The starting design was a nanobody of 118 residues, modelled against a patch of helices and loops on a CdiI immunity protein domain-containing protein from Erwiniaceae. All structures and binding effects described here came from computation rather than measurement.

Target sequence: MNRLQKWRICRKYSSLGSMIRVFFSPQDCDSFGETIEVITQSYQEVFPGKEAQQALKTQIKEMLETTDDVDLSKRMSLITEEEFNPVKWGETWRSFLLRVLAVLE

Starting nanobody sequence: EVQLVESGGGLVQPGGSLTLSCAASGSSLPPGLMAWYRQAPGKKRELVAGITSGGRIIYADSVKGRFTISRDNAKNSVYLQMNSLRAEDTAVYYCAVYEARGGLEGHWGQGTLVTVSS

Residues are numbered sequentially along each chain, not by an antibody scheme. The binder's CDR2 supplied most of the polar contacts. Its Thr52 and the backbone of its Gly54 hydrogen-bonded to target Asp28, while its Arg56 lay against target Val22 and formed a salt bridge with target Glu83.

Binder residues Leu33, Leu47, Ile58 and Tyr98 together covered a hydrophobic surface made by the target's Phe32, Val46 and Phe47, and framework Tyr37 hydrogen-bonded to the backbone of that valine. In CDR3, Ala100 and Leu104 rested on the target's Ser31 and Ser42, respectively. Each mutant was made from, and compared with, the best design up to that point, called the baseline.

The main point about T52M was that it greatly weakened the predicted interaction with the target. Binder Thr52 had combined its hydrogen bond with packing against target Asp28 and Phe32, whereas the mutant could not be placed reliably on the target. Methionine is longer and has no hydroxyl, so crowding, loss of the bond or both may have been responsible. The edit was dropped.

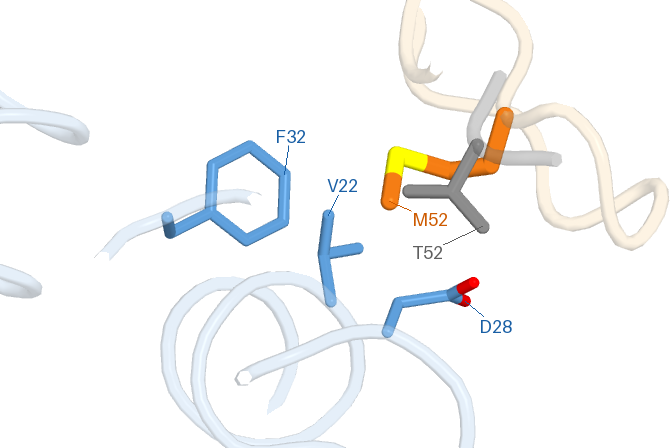
The T52M edit beside target Val22, Asp28 and Phe32, with the old side chain in gray, the new one in orange and target residues in blue. Dashes in these pictures mark polar contacts in a single prediction; a bond that most other predictions lack is treated as absent in the text.

For the mutant carrying G54R and G55T, predicted affinity went down, and neither edit was kept. Binder Arg54 preserved the backbone hydrogen bond to target Asp28 and added packing against target Gln27 and Asp28. Position 55 had no consistent contact before or after, so the contacts did not explain the loss. Glycine permits backbone angles that other residues resist, and replacing two in a row may have strained the loop.

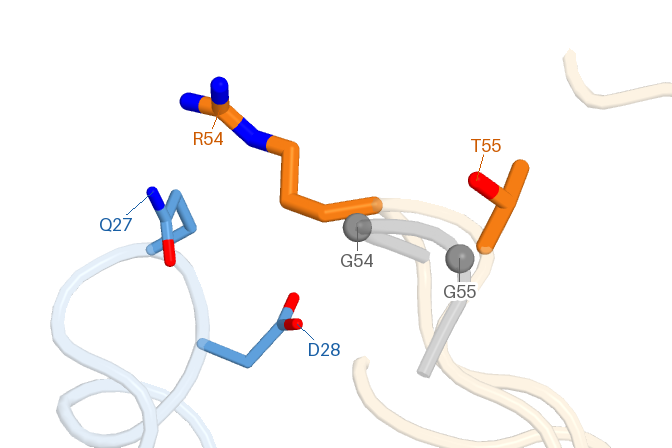
The G54R and G55T edits with target Gln27 and Asp28.

Taken alone, R56T was expected to bind less tightly than the baseline, which stayed in place. Binder Arg56 had offered a long aliphatic stem to target Val22 and a charged tip to target Glu83. No dependable binding arrangement emerged for the mutant, but a short, branched threonine seemed unlikely to serve both partners.

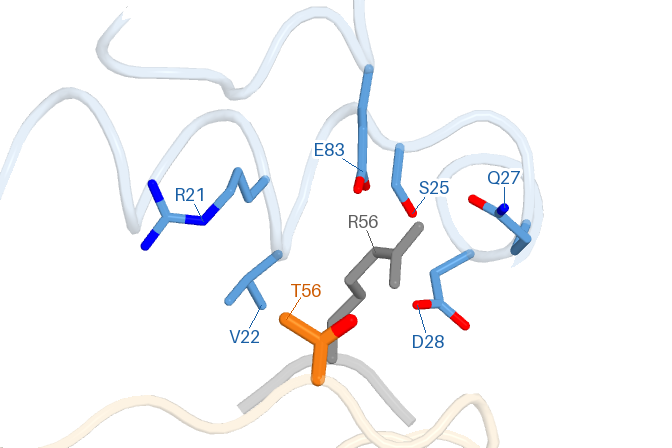
The R56T edit among target residues including Arg21, Val22 and Glu83.

The R56Y mutant registered as a predicted regression from the baseline and was set aside. Binder Tyr56 lay against the target's Arg21, Val22, Ser25 and Glu83, and hydrogen-bonded to its Gln27 and Glu83. These contacts apparently did not make up for what arginine had provided, perhaps because the bulky, neutral ring fitted less comfortably. A wider set of contacts did not guarantee a better design.

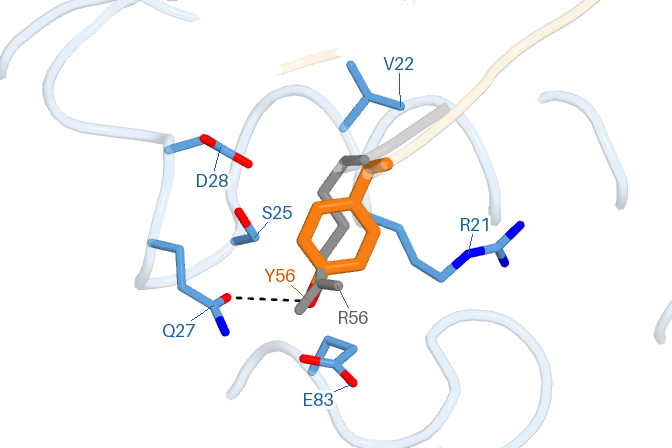
The R56Y edit with target Arg21, Val22, Ser25, Gln27, Asp28 and Glu83.

With R56E and L104Q together, the computed binding outlook was strongly negative, and the baseline stood. The model gave no trustworthy position for this mutant. Glutamate at binder position 56 would bring a negative charge toward target Glu83, arginine's former partner, while glutamine would make the side chain resting on target Ser42 more polar. Charge repulsion was a plausible cause, although the effects of the two edits could not be separated.

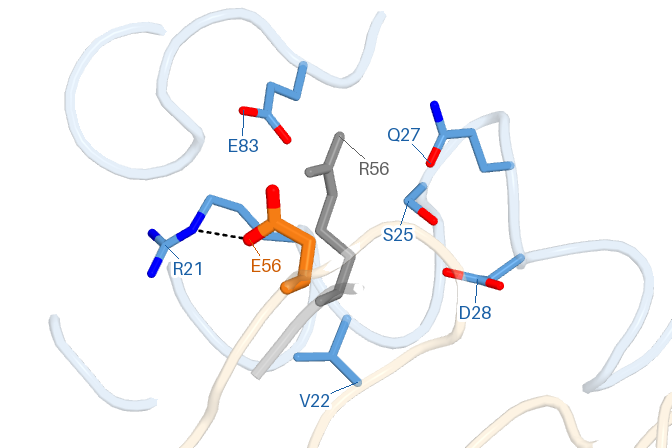
The R56E edit near target Arg21, Val22 and Glu83.

The thing to know about R56H was that it left the predicted interaction about where it had been. Binder His56 packed against target Arg21 and Val22, and made hydrogen bonds to target Asp28 and Glu83 in place of the salt bridge. Elsewhere, binder Leu47 lost its contact with target Val46. The salt bridge therefore appeared replaceable, possibly because a compact polar ring could engage both acidic residues. The baseline retained arginine.

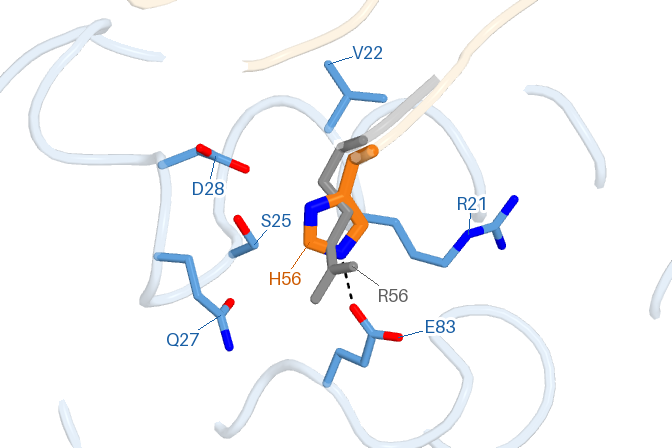
The R56H edit alongside target Arg21, Val22, Asp28 and Glu83.

For S53L, predicted affinity went up, and this mutant became the baseline. Binder Ser53 had only grazed target Asp28 and Ser31, and Leu53 merely brushed Asp28, so direct contacts did not account for the gain. An effect on the shape of CDR2, between two residues that held Asp28, was possible but unproven.

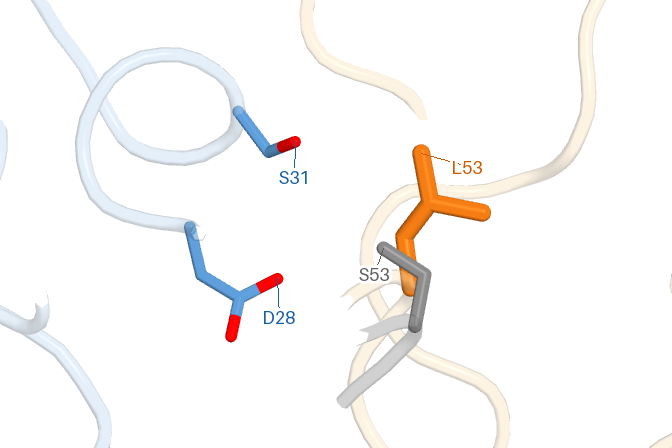
The S53L edit with target Asp28 and Ser31.

On its own, T52S gave a mutant expected to bind about as tightly as the new baseline. Binder Ser52 kept the hydrogen bond and packing with target Asp28 but lost touch with target Phe32, while binder Arg56 gained a contact with target Arg21. Set beside the methionine result, this suggested that a small side chain with a hydroxyl mattered more than threonine's methyl group. Thr52 remained in the baseline.

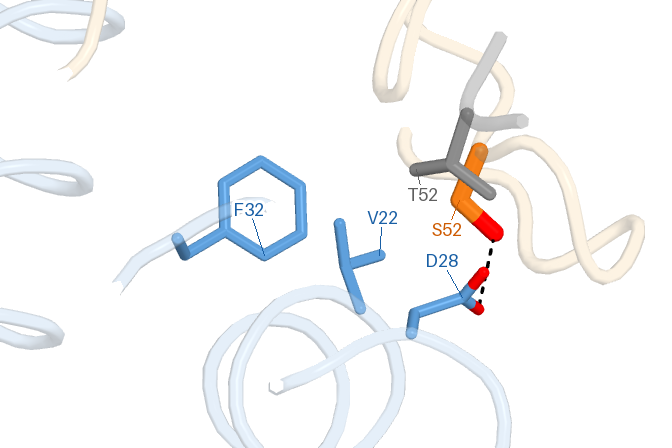
The T52S edit beside target Val22, Asp28 and Phe32.

The G103Q mutant showed essentially no predicted change from the baseline and was not carried forward. Neither glycine nor glutamine at this CDR3 position made lasting contact with the target, consistent with a site where an added side chain had little to grip or disturb.

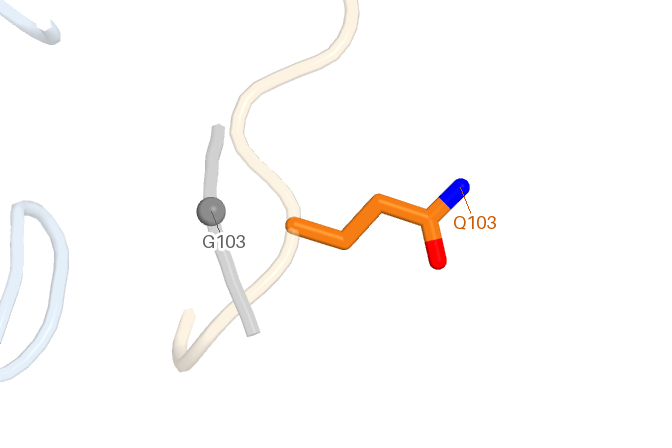
The G103Q edit, with the old binder laid onto the new pose and no target residue near enough to be drawn.

The modelled binding outlook for R56V was negative, and the edit was discarded. Binder Val56 still touched target Val22, but the salt bridge to target Glu83 was gone, and binder Ile58 no longer packed against target Phe47. Hydrophobic contact alone seemed insufficient at position 56, and the effect of the edit appeared to extend to a neighbour.

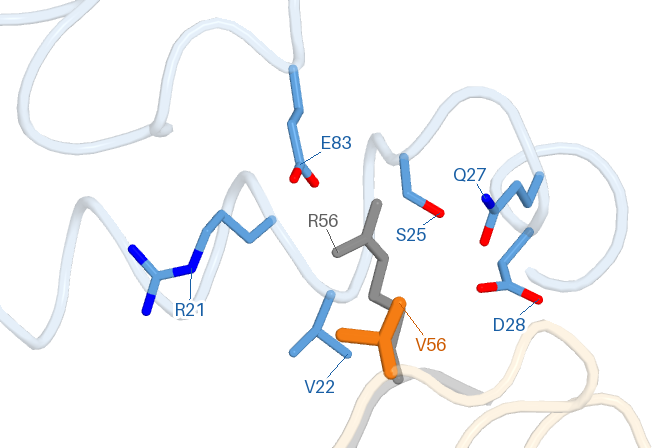
The R56V edit among target residues including Val22, Ser25 and Glu83.

What mattered about I58Q was that it sharply weakened the predicted interaction, leaving the baseline unchanged. In that baseline, binder Ile58 sat against target Val22 and Phe47, while the mutant yielded no credible model of the complex. A glutamine amide placed between these nonpolar groups would probably give up hydrogen bonds to water without finding replacements.

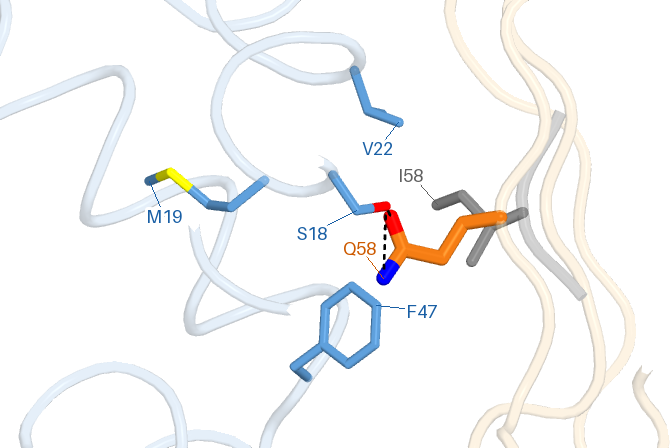
The I58Q edit with target Ser18, Met19, Val22 and Phe47.

When G54V was combined with G103R, computed affinity fell, and both edits were left behind. Binder Val54 packed against target Gln27 and Asp28 but lacked the backbone hydrogen bond that glycine had made to Asp28. Position 103 again had no regular partner on the target. Valine branches close to the main chain and may have disturbed the loop geometry needed for that bond, though a contribution from Arg103 could not be excluded.

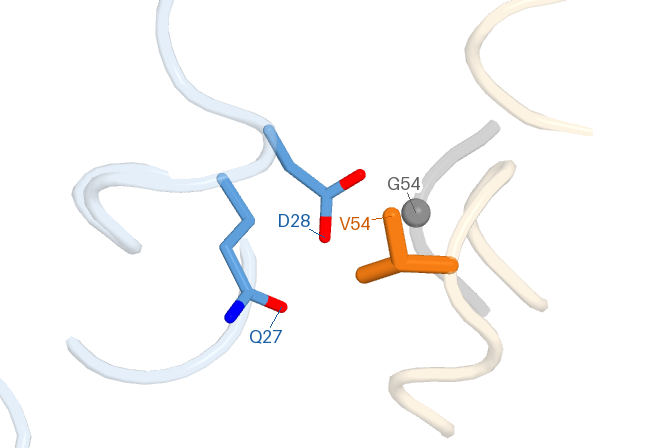
The G54V edit next to target Gln27 and Asp28.

Taken as a pair, L104I and E105K gave a mutant predicted to bind more tightly, and both joined S53L in the baseline. Binder Leu104 had by then been resting on target Phe32 and Ser42. Ile104 kept those contacts and also reached target Glu45, while position 105 made no persistent contact as either residue. Isoleucine may have fitted the surface better, and exchanging glutamate for lysine may have suited the acidic residues of this site at a distance. Neither edit was tested alone, so the gain belonged to the pair.

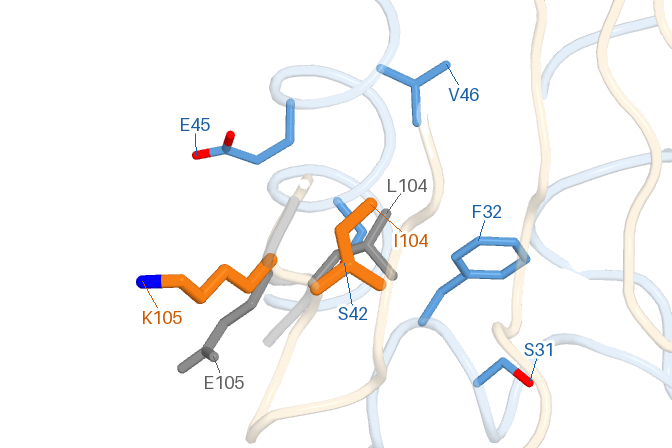
The L104I and E105K edits with target Ser31, Phe32, Ser42, Glu45 and Val46.

The mutant with T52W and L53K was a large predicted regression and was not adopted. Its placement on the target was too uncertain for new contacts to be read. Tryptophan removed the hydroxyl of binder Thr52 and brought a large ring to the position beside target Asp28 and Phe32, which fitted the earlier inference from methionine and serine. Lysine, however, replaced a leucine that had been favorable despite only skimming Asp28, so either edit could have contributed.

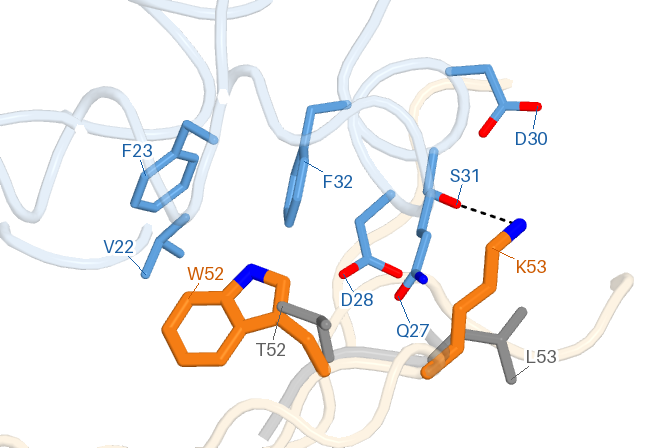
The T52W and L53K edits among target residues including Val22, Asp28, Ser31 and Phe32.

For G54R by itself, the predicted binding outlook was neutral, and glycine stayed in the baseline. Binder Arg54 again preserved the backbone hydrogen bond to target Asp28 and lay against target Gln27 and Asp28, with no evident benefit from the extra packing. This suggested that the earlier loss with G54R and G55T had come from G55T or from the combination, although the baseline had changed in between.

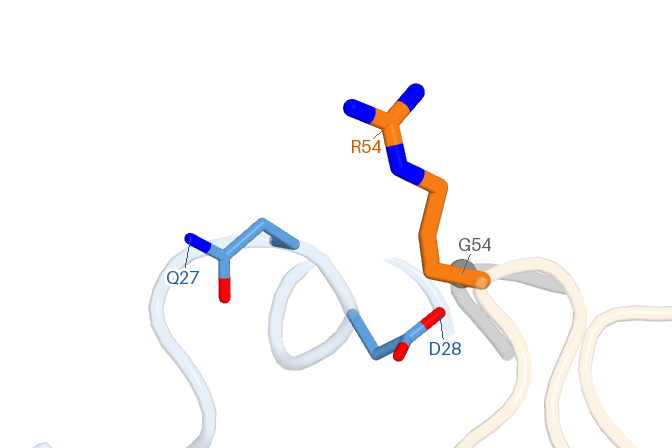
The G54R edit beside target Gln27 and Asp28.

The point to note about G32P was that it strengthened the predicted interaction, and the edit was carried forward. In the binder's CDR1, Gly32 had made only glancing contact with target Ser31 and Phe32. Pro32 settled against Ser31, and binder Arg56 gained a contact with target Ser25. Proline provides a small nonpolar surface and restricts the backbone, so better packing, a stiffer loop or both may have helped.

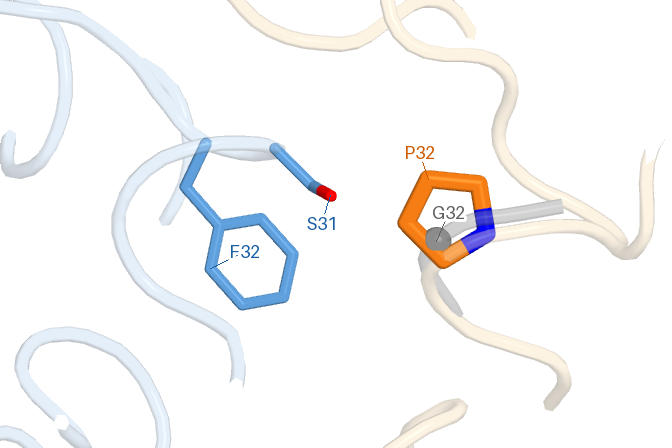
The G32P edit with target Ser31 and Phe32.

That mutant was the best design of the series. It carried G32P, S53L, L104I and E105K, had a confidently modelled interface and was predicted to bind far better than the starting design.

Final nanobody sequence: EVQLVESGGGLVQPGGSLTLSCAASGSSLPPPLMAWYRQAPGKKRELVAGITLGGRIIYADSVKGRFTISRDNAKNSVYLQMNSLRAEDTAVYYCAVYEARGGIKGHWGQGTLVTVSS

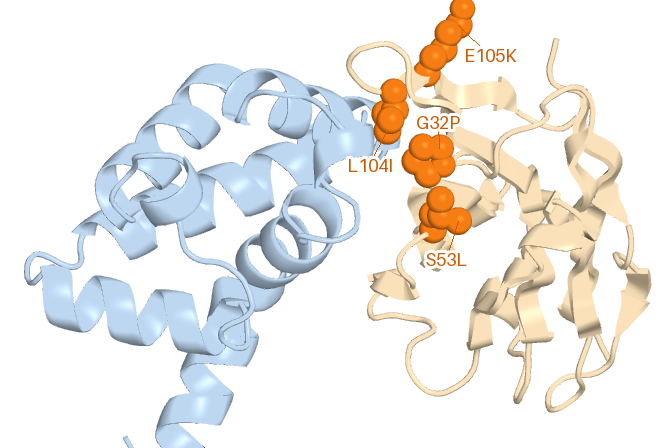
The whole final complex, with the target in pale blue, the binder in pale orange and the side chains that differ from the start as orange spheres.

Overall, the predictions favored a binder that met the target's acidic loop residues with well-placed polar groups and covered its hydrophobic surface with nonpolar ones. At target Asp28, this meant a small hydroxyl-bearing residue, threonine or serine, at binder position 52, and an intact backbone hydrogen bond from position 54, which glycine and arginine both allowed. Position 56 did best with arginine or histidine, each touching target Val22 while engaging target Glu83. Isoleucine at 58 suited target Val22 and Phe47. The binder's Leu33, Tyr37, Leu47 and Tyr98 gathered around target Val46 in both the starting and final designs, though none was varied.

Around this core, the predictions favored binder proline at 32, leucine at 53, and isoleucine at 104 together with lysine at 105. In the final model, Ile104 lay against target Phe32, Ser42 and Glu45 and made a backbone hydrogen bond to Ser42. The predictions disfavored bulky residues at 52, a polar glutamine at 58, and threonine, valine or tyrosine at 56. Glutamate at 56, valine at 54 and threonine at 55 also looked best avoided, with less certainty because each was tried only alongside another edit.